# Designing an antibody Fv against SdhE

The target is FAD assembly factor SdhE from Oryzomicrobium: MSLTQEELNRLRWRCVRRGLLEVDITLERFLDEKFSSLNDEQVQVFVELADMDDHELWGLINGTLEPATPQEAEVLAMLRK

The starting Fv, with heavy (HC) and light (LC) chains each numbered sequentially: VH: QVQLQESGPGLVKPSETLSLTCTVSGYSISGNRYWNWIRQPFGKGLEWMGYIDGDGNTNFNPSLKNRVTISRDTSKNQFSLKLSSVTAADTAVYYCARSSALIAMAYWGQGTTVTVSS VL: DIQMTQSPSSLSASVGDRVTITCRASQDIGSDLNWYQQKPGKAPKLLIYYAKILKSGVPSRFSGSGSGTDYTFTISSLQPEDIATYFCQQDYSNVYTFGGGTKLEIK

This is the structural model for those sequences.
Amino acid sequence: MSLTQEELNRLRWRCVRRGLLEVDITLERFLDEKFSSLNDEQVQVFVELADMDDHELWGLINGTLEPATPQEAEVLAMLRK
Amino acid sequence: QVQLQESGPGLVKPSETLSLTCTVSGYSISGNRYWNWIRQPFGKGLEWMGYIDGDGNTNFNPSLKNRVTISRDTSKNQFSLKLSSVTAADTAVYYCARSSALIAMAYWGQGTTVTVSS
Amino acid sequence: DIQMTQSPSSLSASVGDRVTITCRASQDIGSDLNWYQQKPGKAPKLLIYYAKILKSGVPSRFSGSGSGTDYTFTISSLQPEDIATYFCQQDYSNVYTFGGGTKLEIK
């Protein structure tokens, strides 16, 4: 099952409006540069990461917490670039 | 981990106010999420009653005709439901649940049964 | 209010069958459609959100499709543990509504 470009665009706007603190800058860059290239599995993983508590997500991004799965690690690596 | 737990009286007399509290652990209710009340009469469907968000803004099911109030106590990390002028039709299991702008209601309490009876 | 018309109201199928449940919204809801599973005596469990995205930990035999007003929930190969009532729910508006539910039984 594949998300259409319209569905991805709407989901992108939802992510922009989350109001995260320091993580917003990282999420905004990722949404601008990488989000449209994600496959369906990567979108699922990203949305769950983006919906985490701010401190937990920031810990994953800055490396003080370890990802639970290789798929999270892959998406987190894309977020950091 | 986020956990939600309903509490309150299981029996309410007709015409009185039903009052329930949801205690939240693992996440601040002032965070960027929606805190929902949902009810389900035995053997029947789910009815969304309303939410309060992390800023304290509320929204309610208009079918409940302004009988619903949802409030919060951020110092206790709790949000509460009041349903006024109850009748037997308000007998149901009541759930609290957390949703967000990205993911729907992924976290639910276990539910609490409220019976409206003389 | 956005009305959600869910069908069928009940369904009986055999292990291994493909199961399909539908929801129709009274207006376009932009894929803001979620699916929940509820087992007797338990709270609902979110399976699918945004019409098509599987919640983590949910088996891949569950899927969702549709857009606009017409949405479909599919179990590709029914398992005994899938006995439950299934609900759709829209969150397009800030007044959320559920479909009436589909009680799924195994023959």
């Amino acid at each position: 099952m594949s998300l259409t470009q319209e569905e991805l665009n709407r989901l992108r706007w939802r992510c922009v409006r989350r109001g995260l603190l320091e993580v917003d800058i990282t999420l905004e860059r990722f949404l601008d540069e990488k989000f449209s290239s994600l496959n369906d599995e990567q979108v699922q993983v990203f949305v769950e990461l983006a919906d985490m508590d701010d401190h937990e997500l920031w810990g994953l991004i800055n490396g003080t917490l370890e990802p639970a799965t290789p798929q999270e690690a892959e998406v987190l690596a894309m977020l950091r670039k | 981990q986020v956990q939600l737990q309903e509490s309150g009286p299981g029996l309410v007399k007709p015409s009185e106010t039903l009052s329930l509290t949801c205690t939240v652990s693992g996440y601040s209710i002032s965070g960027n999420r929606y805190w929902n009340w949902i009810r389900q009469p035995f053997g029947k469907g789910l009815e969304w009653m309303g939410y309060i968000d992390g800023d304290g803004n509320t929204n309610f099911n208009p079918s409940l005709k302004n009988r619903v109030t949802i409030s919060r106590d951020t110092s206790k990390n709790q949000f509460s439901l009041k349903l006024s002028s109850v009748t037997a039709a308000d007998t149901a299991v009541y759930y609290c649940a957390r949703s967000s702008a990205l993911i729907a209601m992924a976290y639910w309490g276990q539910g609490t049964t409220v019976t409206v009876s003389s | 209010d956005i009305q959600m018309t869910q069908s069928p109201s009940s369904l009986s199928a055999s292990v291994g069958d493909r199961v399909t449940i539908t929801c129709r919204a009274s207006q376009d809801i932009g894929s803001d459609l979620n699916w929940y599973q509820q087992k007797p005596g338990k709270a609902p469990k979110l399976l699918i959100y945004y019409a098509k995205i599987l919640k983590s930990g949910v088996p891949s035999r569950f899927s969702g499709s549709g857009s606009g007003t017409d949405y479909t929930f599919t179990i590709s190969s029914l398992q005994p543990e899938d006995i439950a009532t299934y609900f759709c729910q829209q969150d397009y508006s800030n007044v959320y509504t559920f479909g009436g539910g589909t009680k799924l039984e195994i023959k």

All structures and binding changes here come from a model's assessment of each variant's interface, not from measurement.

## Around target Asp51 and Arg10

What happens on swapping HC arginine 33 to lysine and LC glycine 30 to arginine? HC Arg33 forms a salt bridge with target Asp51 and hydrogen-bonds to the backbone there and at Met52. The LC Gly30 backbone bonds to target Arg10.

Predicted binding is greatly improved, and this design becomes the running best. HC Lys33 keeps the bridge and packs against Asp51, which also pairs with HC Arg98. LC Arg30 keeps the backbone bond and lies against Arg10 despite their like charges. A closer fit at either site may explain the gain.

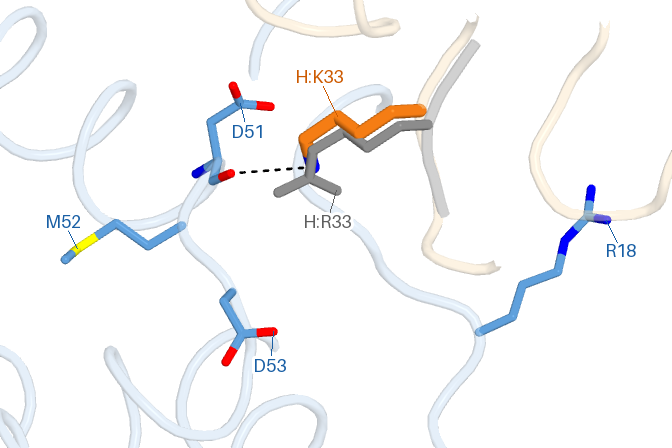
HC arginine 33 to lysine near target Asp51 and Met52, with the old side chain gray, the new one orange and target residues blue. Dashes in these pictures mark polar contacts in a single prediction; the text follows the consensus of the predictions, so the two can differ.

## LC Tyr50 and its surroundings

How does a design fare with HC arginine 98 to isoleucine, LC aspartate 32 to isoleucine, LC tyrosine 50 to histidine and LC lysine 52 to tyrosine? HC Arg98 pairs with target Asp51, and LC Asp32 with target Arg10 and Arg14. LC Tyr50 and Lys52 both contact target Leu3 and Glu7.

The predicted effect is strongly negative. The model cannot place this Fv reliably, though removing so much charge pairing is a plausible cause.

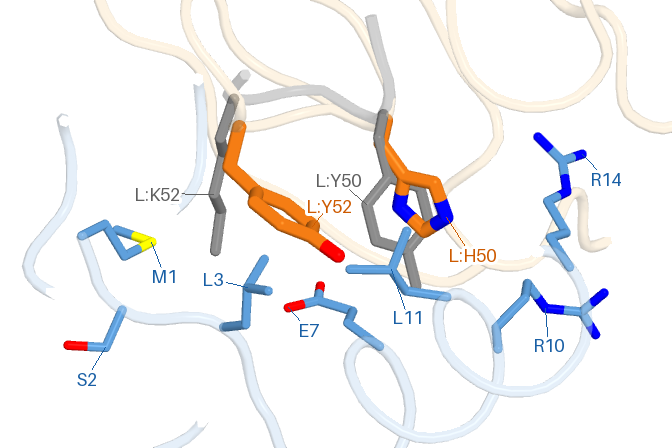
LC tyrosine 50 to histidine and lysine 52 to tyrosine, near target Leu3 and Glu7.

What about LC tyrosine 49 to leucine with LC tyrosine 50 to lysine? The first ring rests on target Val47. The second covers target Leu3, Glu7 and Leu11 and bonds to the Glu7 backbone.

This pair is predicted to be harmful. LC Leu49 hardly reaches Val47, and LC Lys50 sits against target Arg14. Trading aromatic packing for neighboring positive charges probably costs the design.

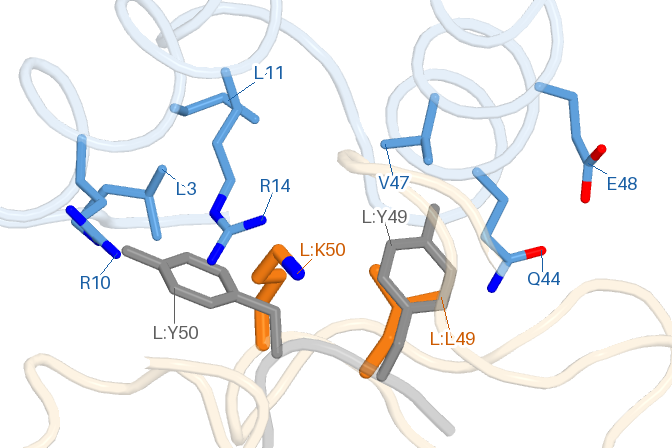
LC tyrosine 49 to leucine and tyrosine 50 to lysine, near target Arg14 and Val47.

What follows from HC isoleucine 103 to phenylalanine and LC lysine 52 to isoleucine? HC Ile103 nestles against target Val47, Glu48 and Asp51. LC Lys52 touches target Met1 and Leu3, bonds to the Ser2 backbone and pairs with Glu7.

Predicted binding is sharply reduced, and no dependable arrangement emerges. The ring may fit poorly, and isoleucine cannot supply lysine's salt bridge, but neither effect is isolated.

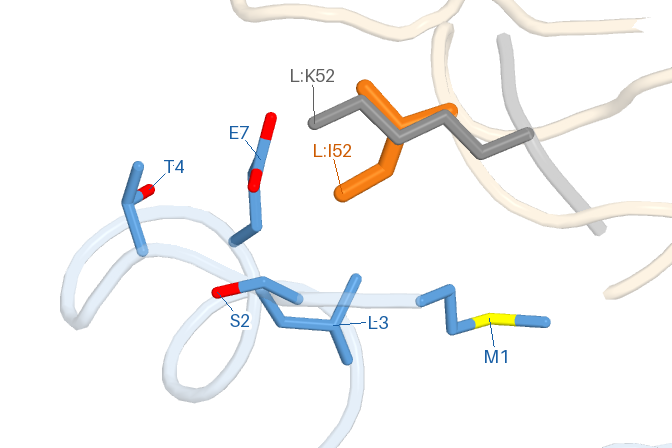
LC lysine 52 to isoleucine, near target Met1, Ser2, Leu3 and Glu7.

Suppose the swaps are HC arginine 98 to leucine, LC tyrosine 50 to leucine, LC isoleucine 53 to methionine and LC tyrosine 92 to arginine? In that order, the old residues bridge to target Asp51, cover the Glu7 patch, touch Leu3 and Gln44, and graze Arg10.

The combination is predicted to be very harmful. HC Leu98 loses hold of the target, LC Leu50 shifts to target Arg14, and LC Arg92 brings positive charge near Arg10. These changes seem to outweigh the packing of LC Met53 against target Met1, Leu3 and Val43.

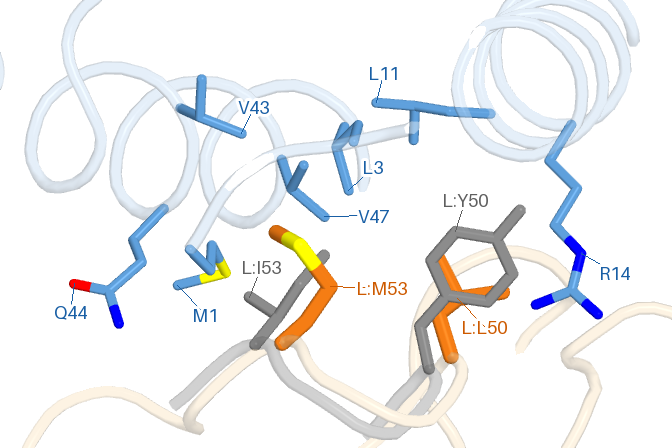
LC isoleucine 53 to methionine and tyrosine 50 to leucine, near target Leu3, Arg14 and Val43.

## The HC loops and LC position 30

What comes of HC alanine 101 to lysine, HC methionine 105 to leucine, LC arginine 30 to leucine and LC asparagine 94 to aspartate? HC Ala101 brushes target Arg14, LC Arg30 lies along target Arg10, and the others make no lasting contact.

Predicted binding is essentially unchanged, so the running best stays. HC Lys101 packs against Arg14 and bonds to it through its own backbone, while LC Leu30 touches target Glu6 and Arg10. HC Lys33 loses its bridge to target Asp51, so gains and losses may cancel.

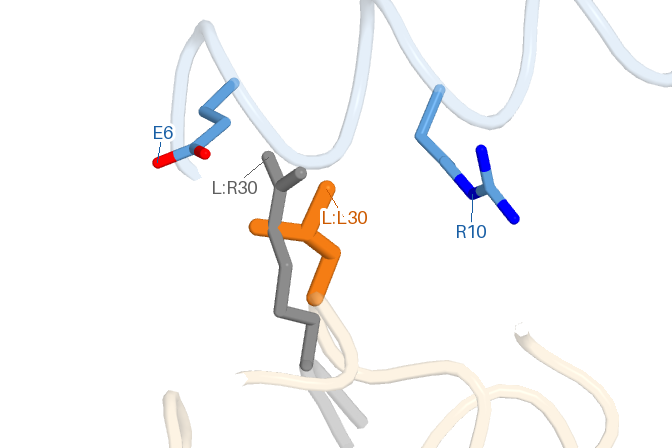
LC arginine 30 to leucine, near target Glu6 and Arg10.

How does the interface respond to HC alanine 101 to serine, HC leucine 102 to phenylalanine, LC isoleucine 53 to glycine and LC serine 56 to glutamine? HC Ala101 skims target Arg14, while HC Leu102 sits among target Arg14, Cys15, Val47, Ala50 and Asp51. LC Ile53 meets target Leu3 and Gln44, and LC Ser56 bonds to target Glu48.

The predicted effect is strongly negative, with no trustworthy structure to inspect. Phenylalanine might crowd the leucine's site, and glycine gives up a packing side chain.

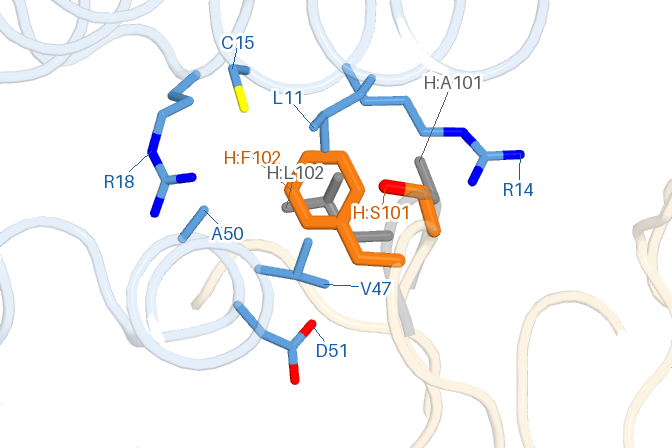
HC leucine 102 to phenylalanine and alanine 101 to serine, near target Arg14, Cys15 and Ala50.

What if the HC alone changes, with glycine 31 to alanine, asparagine 32 to lysine, aspartate 55 to serine and alanine 101 to aspartate? Apart from a light touch of HC Ala101 on target Arg14, none has a steady contact.

Predicted binding is improved, and all these swaps enter the running best. HC Lys32 now bonds to the backbone of target Arg17. HC Ala31 and Asp101 only graze target Asp53 and Arg14, respectively, and HC Ser55 stays clear. The new bond may contribute, although its share cannot be separated.

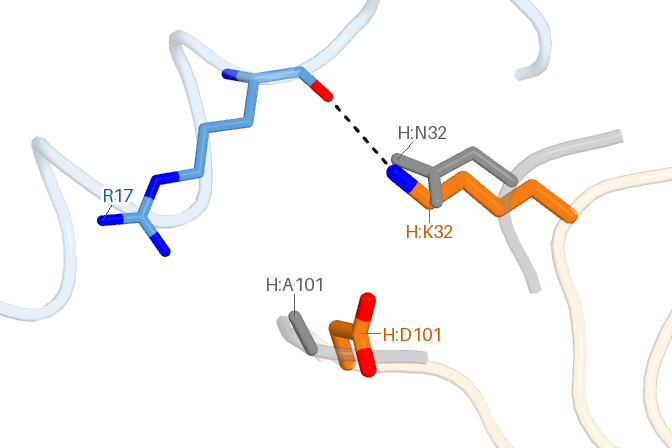
HC asparagine 32 to lysine and alanine 101 to aspartate, with target Arg17.

Does it matter if the next design returns HC alanine 31 to glycine and takes HC methionine 105 to leucine? The alanine just reaches target Asp53, and the methionine has no stable target partner.

The pair is predicted to be harmless but is not kept. Neither new residue holds a contact, suggesting that little depends on these side chains.

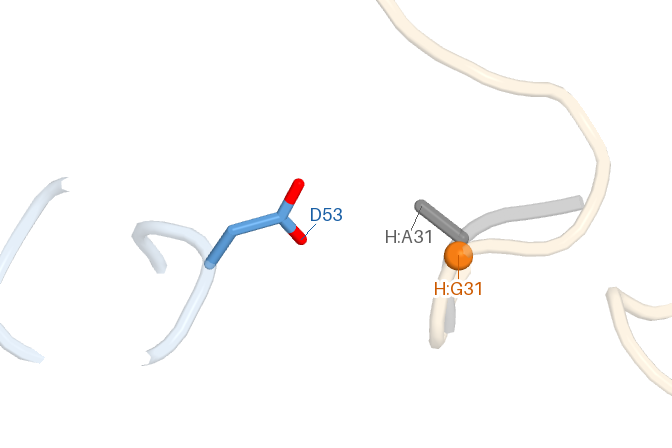
HC alanine 31 to glycine, near target Asp53.

And if HC alanine 31 to glycine and methionine 105 to leucine come with HC alanine 106 to serine and LC arginine 30 to leucine? HC Ala106 has no steady contact, while LC Arg30 now pairs with target Glu6 besides contacting Arg10.

Here the predicted effect is negative. LC Leu30 still touches Arg10 but loses the backbone bond and the Glu6 bridge, and HC Lys33 switches its bridge from target Asp51 to Asp53. The added swaps are the likelier cause, but LC Leu30 appeared in a harmless design earlier, so the contacts leave the reason unsettled.

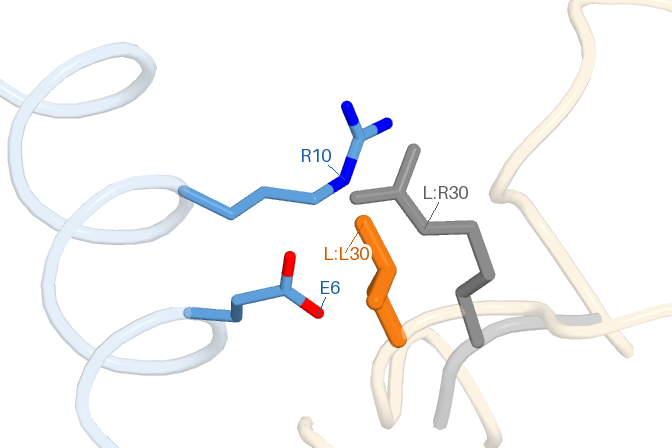
LC arginine 30 to leucine, beside target Glu6 and Arg10.

What do HC isoleucine 103 to tyrosine and LC serine 56 to threonine do? The isoleucine lies against target Val47, Glu48 and Asp51, and the serine bonds to Glu48 through backbone and side chain.

Predicted binding is greatly reduced. HC Tyr103 no longer packs against Glu48, LC Thr56 loses the backbone bond, and HC Leu102 stops packing against target Arg14. As in the phenylalanine design, a ring at HC 103 may be too bulky, though neither ring was tested alone.

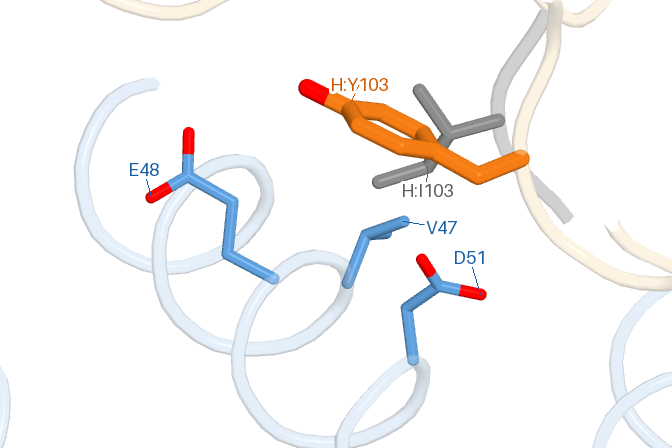
HC isoleucine 103 to tyrosine, near target Val47, Glu48 and Asp51.

Where do HC lysine 32 to asparagine and HC serine 100 to asparagine lead? The lysine bonds to the target Arg17 backbone, and the serine to target Asp51.

They are predicted to be very harmful. HC Asn32 loses the Arg17 bond. HC Asn100 still bonds to Asp51 and now presses against it, while HC Lys33 loses its bridge there. The larger side chain may disturb the arrangement around this aspartate.

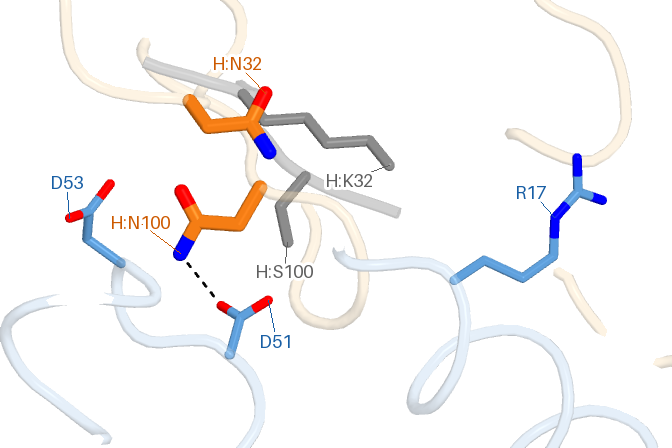
HC serine 100 to asparagine and lysine 32 to asparagine, near target Arg17, Asp51 and Asp53.

## The LC loops along the target's helices

What results from HC serine 30 to threonine, HC lysine 32 to arginine, LC arginine 30 to glutamate and LC leucine 54 to arginine? HC Ser30 has no regular contact, and HC Lys32 bonds to target Arg17. LC Arg30 engages target Glu6 and Arg10, and the LC Leu54 backbone bonds to target Gln44.

Predicted binding is about unchanged, and the running best stands. LC Glu30 keeps the backbone bond to Arg10, while the new arginines only skim the target. Added contacts from LC Tyr50 to target Arg10 and Leu11 may offset the losses, which include the bridge from LC Asp32 to Arg10.

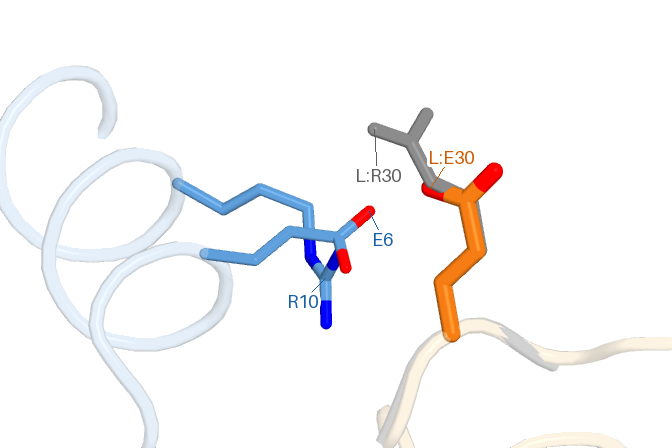
LC arginine 30 to glutamate, near target Glu6 and Arg10.

How about LC aspartate 32 to glutamate with LC tyrosine 50 to threonine? The aspartate pairs with target Arg10 and Arg14, and the tyrosine covers target Leu3 and Glu7.

The predicted effect is negative. LC Glu32 preserves the salt bridges, but LC Thr50 makes no lasting contact, so the missing ring is the more likely explanation.

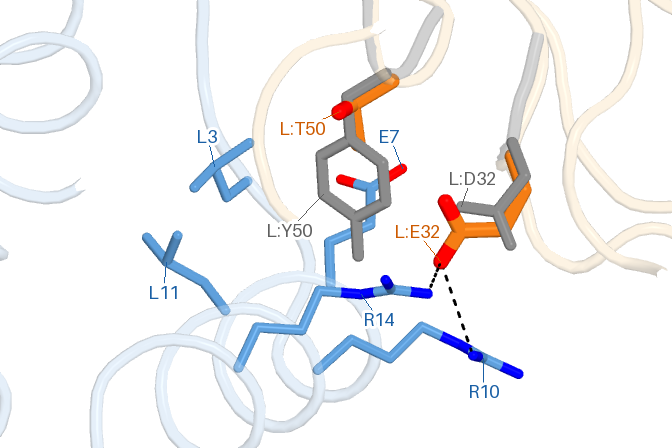
LC tyrosine 50 to threonine and aspartate 32 to glutamate, near target Glu7, Arg10 and Arg14.

What happens with LC lysine 52 to isoleucine and LC isoleucine 53 to proline? Both old residues touch target Met1, and the lysine also contacts Leu3, bonds to the Ser2 backbone and bridges to Glu7.

Predicted binding is steeply reduced. Both replacements pack against the target's N-terminus, but the lysine's polar bonds vanish, as does the LC Leu54 backbone bond to target Gln44. Nonpolar contact appears a poor substitute, and proline may also reshape the loop.

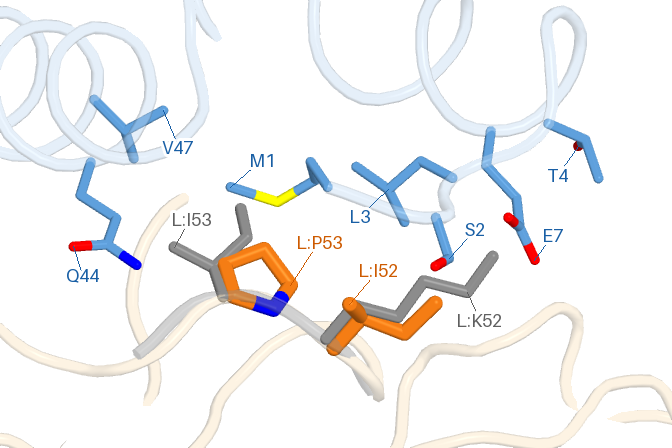
LC lysine 52 to isoleucine and isoleucine 53 to proline, near target Met1, Leu3, Glu7 and Gln44.

What is the effect of HC aspartate 101 to serine, HC isoleucine 103 to methionine, LC tyrosine 50 to phenylalanine and LC leucine 54 to isoleucine? In order, the old residues brush target Arg14, pack against Val47, Glu48 and Asp51, bond to the Glu7 backbone, and bond to Gln44.

This design is predicted to be very harmful. HC Ser101 bonds to Arg14 and LC Ile54 keeps the Gln44 bond, but HC Met103 loses Val47. LC Phe50 packs broadly yet has no hydroxyl for the Glu7 backbone, and LC Ser31 also lets go of Glu7. The missing hydroxyl or the loss of isoleucine's branched shape could be responsible.

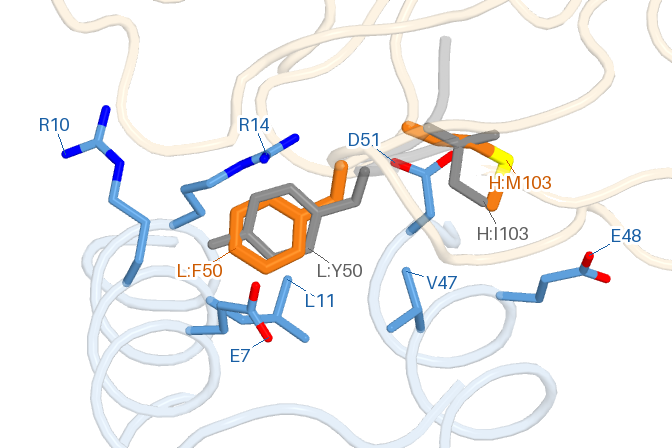
LC tyrosine 50 to phenylalanine and HC isoleucine 103 to methionine, near target Glu7, Arg10, Val47 and Asp51.

## The whole interface

The best design overall carries HC Ala31, Lys32, Lys33, Ser55 and Asp101 with LC Arg30. Its interface is confidently modelled, and predicted binding is greatly improved over the start.

Its sequence: VH: QVQLQESGPGLVKPSETLSLTCTVSGYSISAKKYWNWIRQPFGKGLEWMGYIDGSGNTNFNPSLKNRVTISRDTSKNQFSLKLSSVTAADTAVYYCARSSDLIAMAYWGQGTTVTVSS VL: DIQMTQSPSSLSASVGDRVTITCRASQDIRSDLNWYQQKPGKAPKLLIYYAKILKSGVPSRFSGSGSGTDYTFTISSLQPEDIATYFCQQDYSNVYTFGGGTKLEIK

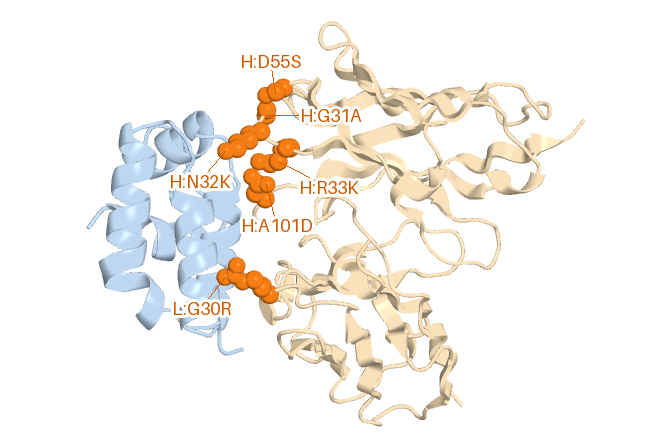
The final complex, with the target pale blue, the Fv pale orange and side chains that differ from the start as orange spheres.

The predictions favor compact nonpolar packing surrounded by matched charges, although grouped swaps make each position's role an inference. On the HC, they favor branched Leu102 and Ile103 against the target patch around Cys15, Val47 and Ala50, with small, polar Ser100 and positive Lys33 meeting target Asp51.

On the LC, they favor an acid at 32 for target Arg10 and Arg14, Tyr49 over target Val47, Tyr50 and Lys52 for target Leu3 and Glu7, and Lys55 and Ser56 for target Glu48. HC 31, 32 and 105 look more permissive, as does LC 30 in some settings. The predictions disfavor designs that put rings at HC 102 or 103, enlarge HC 100, replace LC Tyr50 or Ile53, or remove the charge of LC Lys52.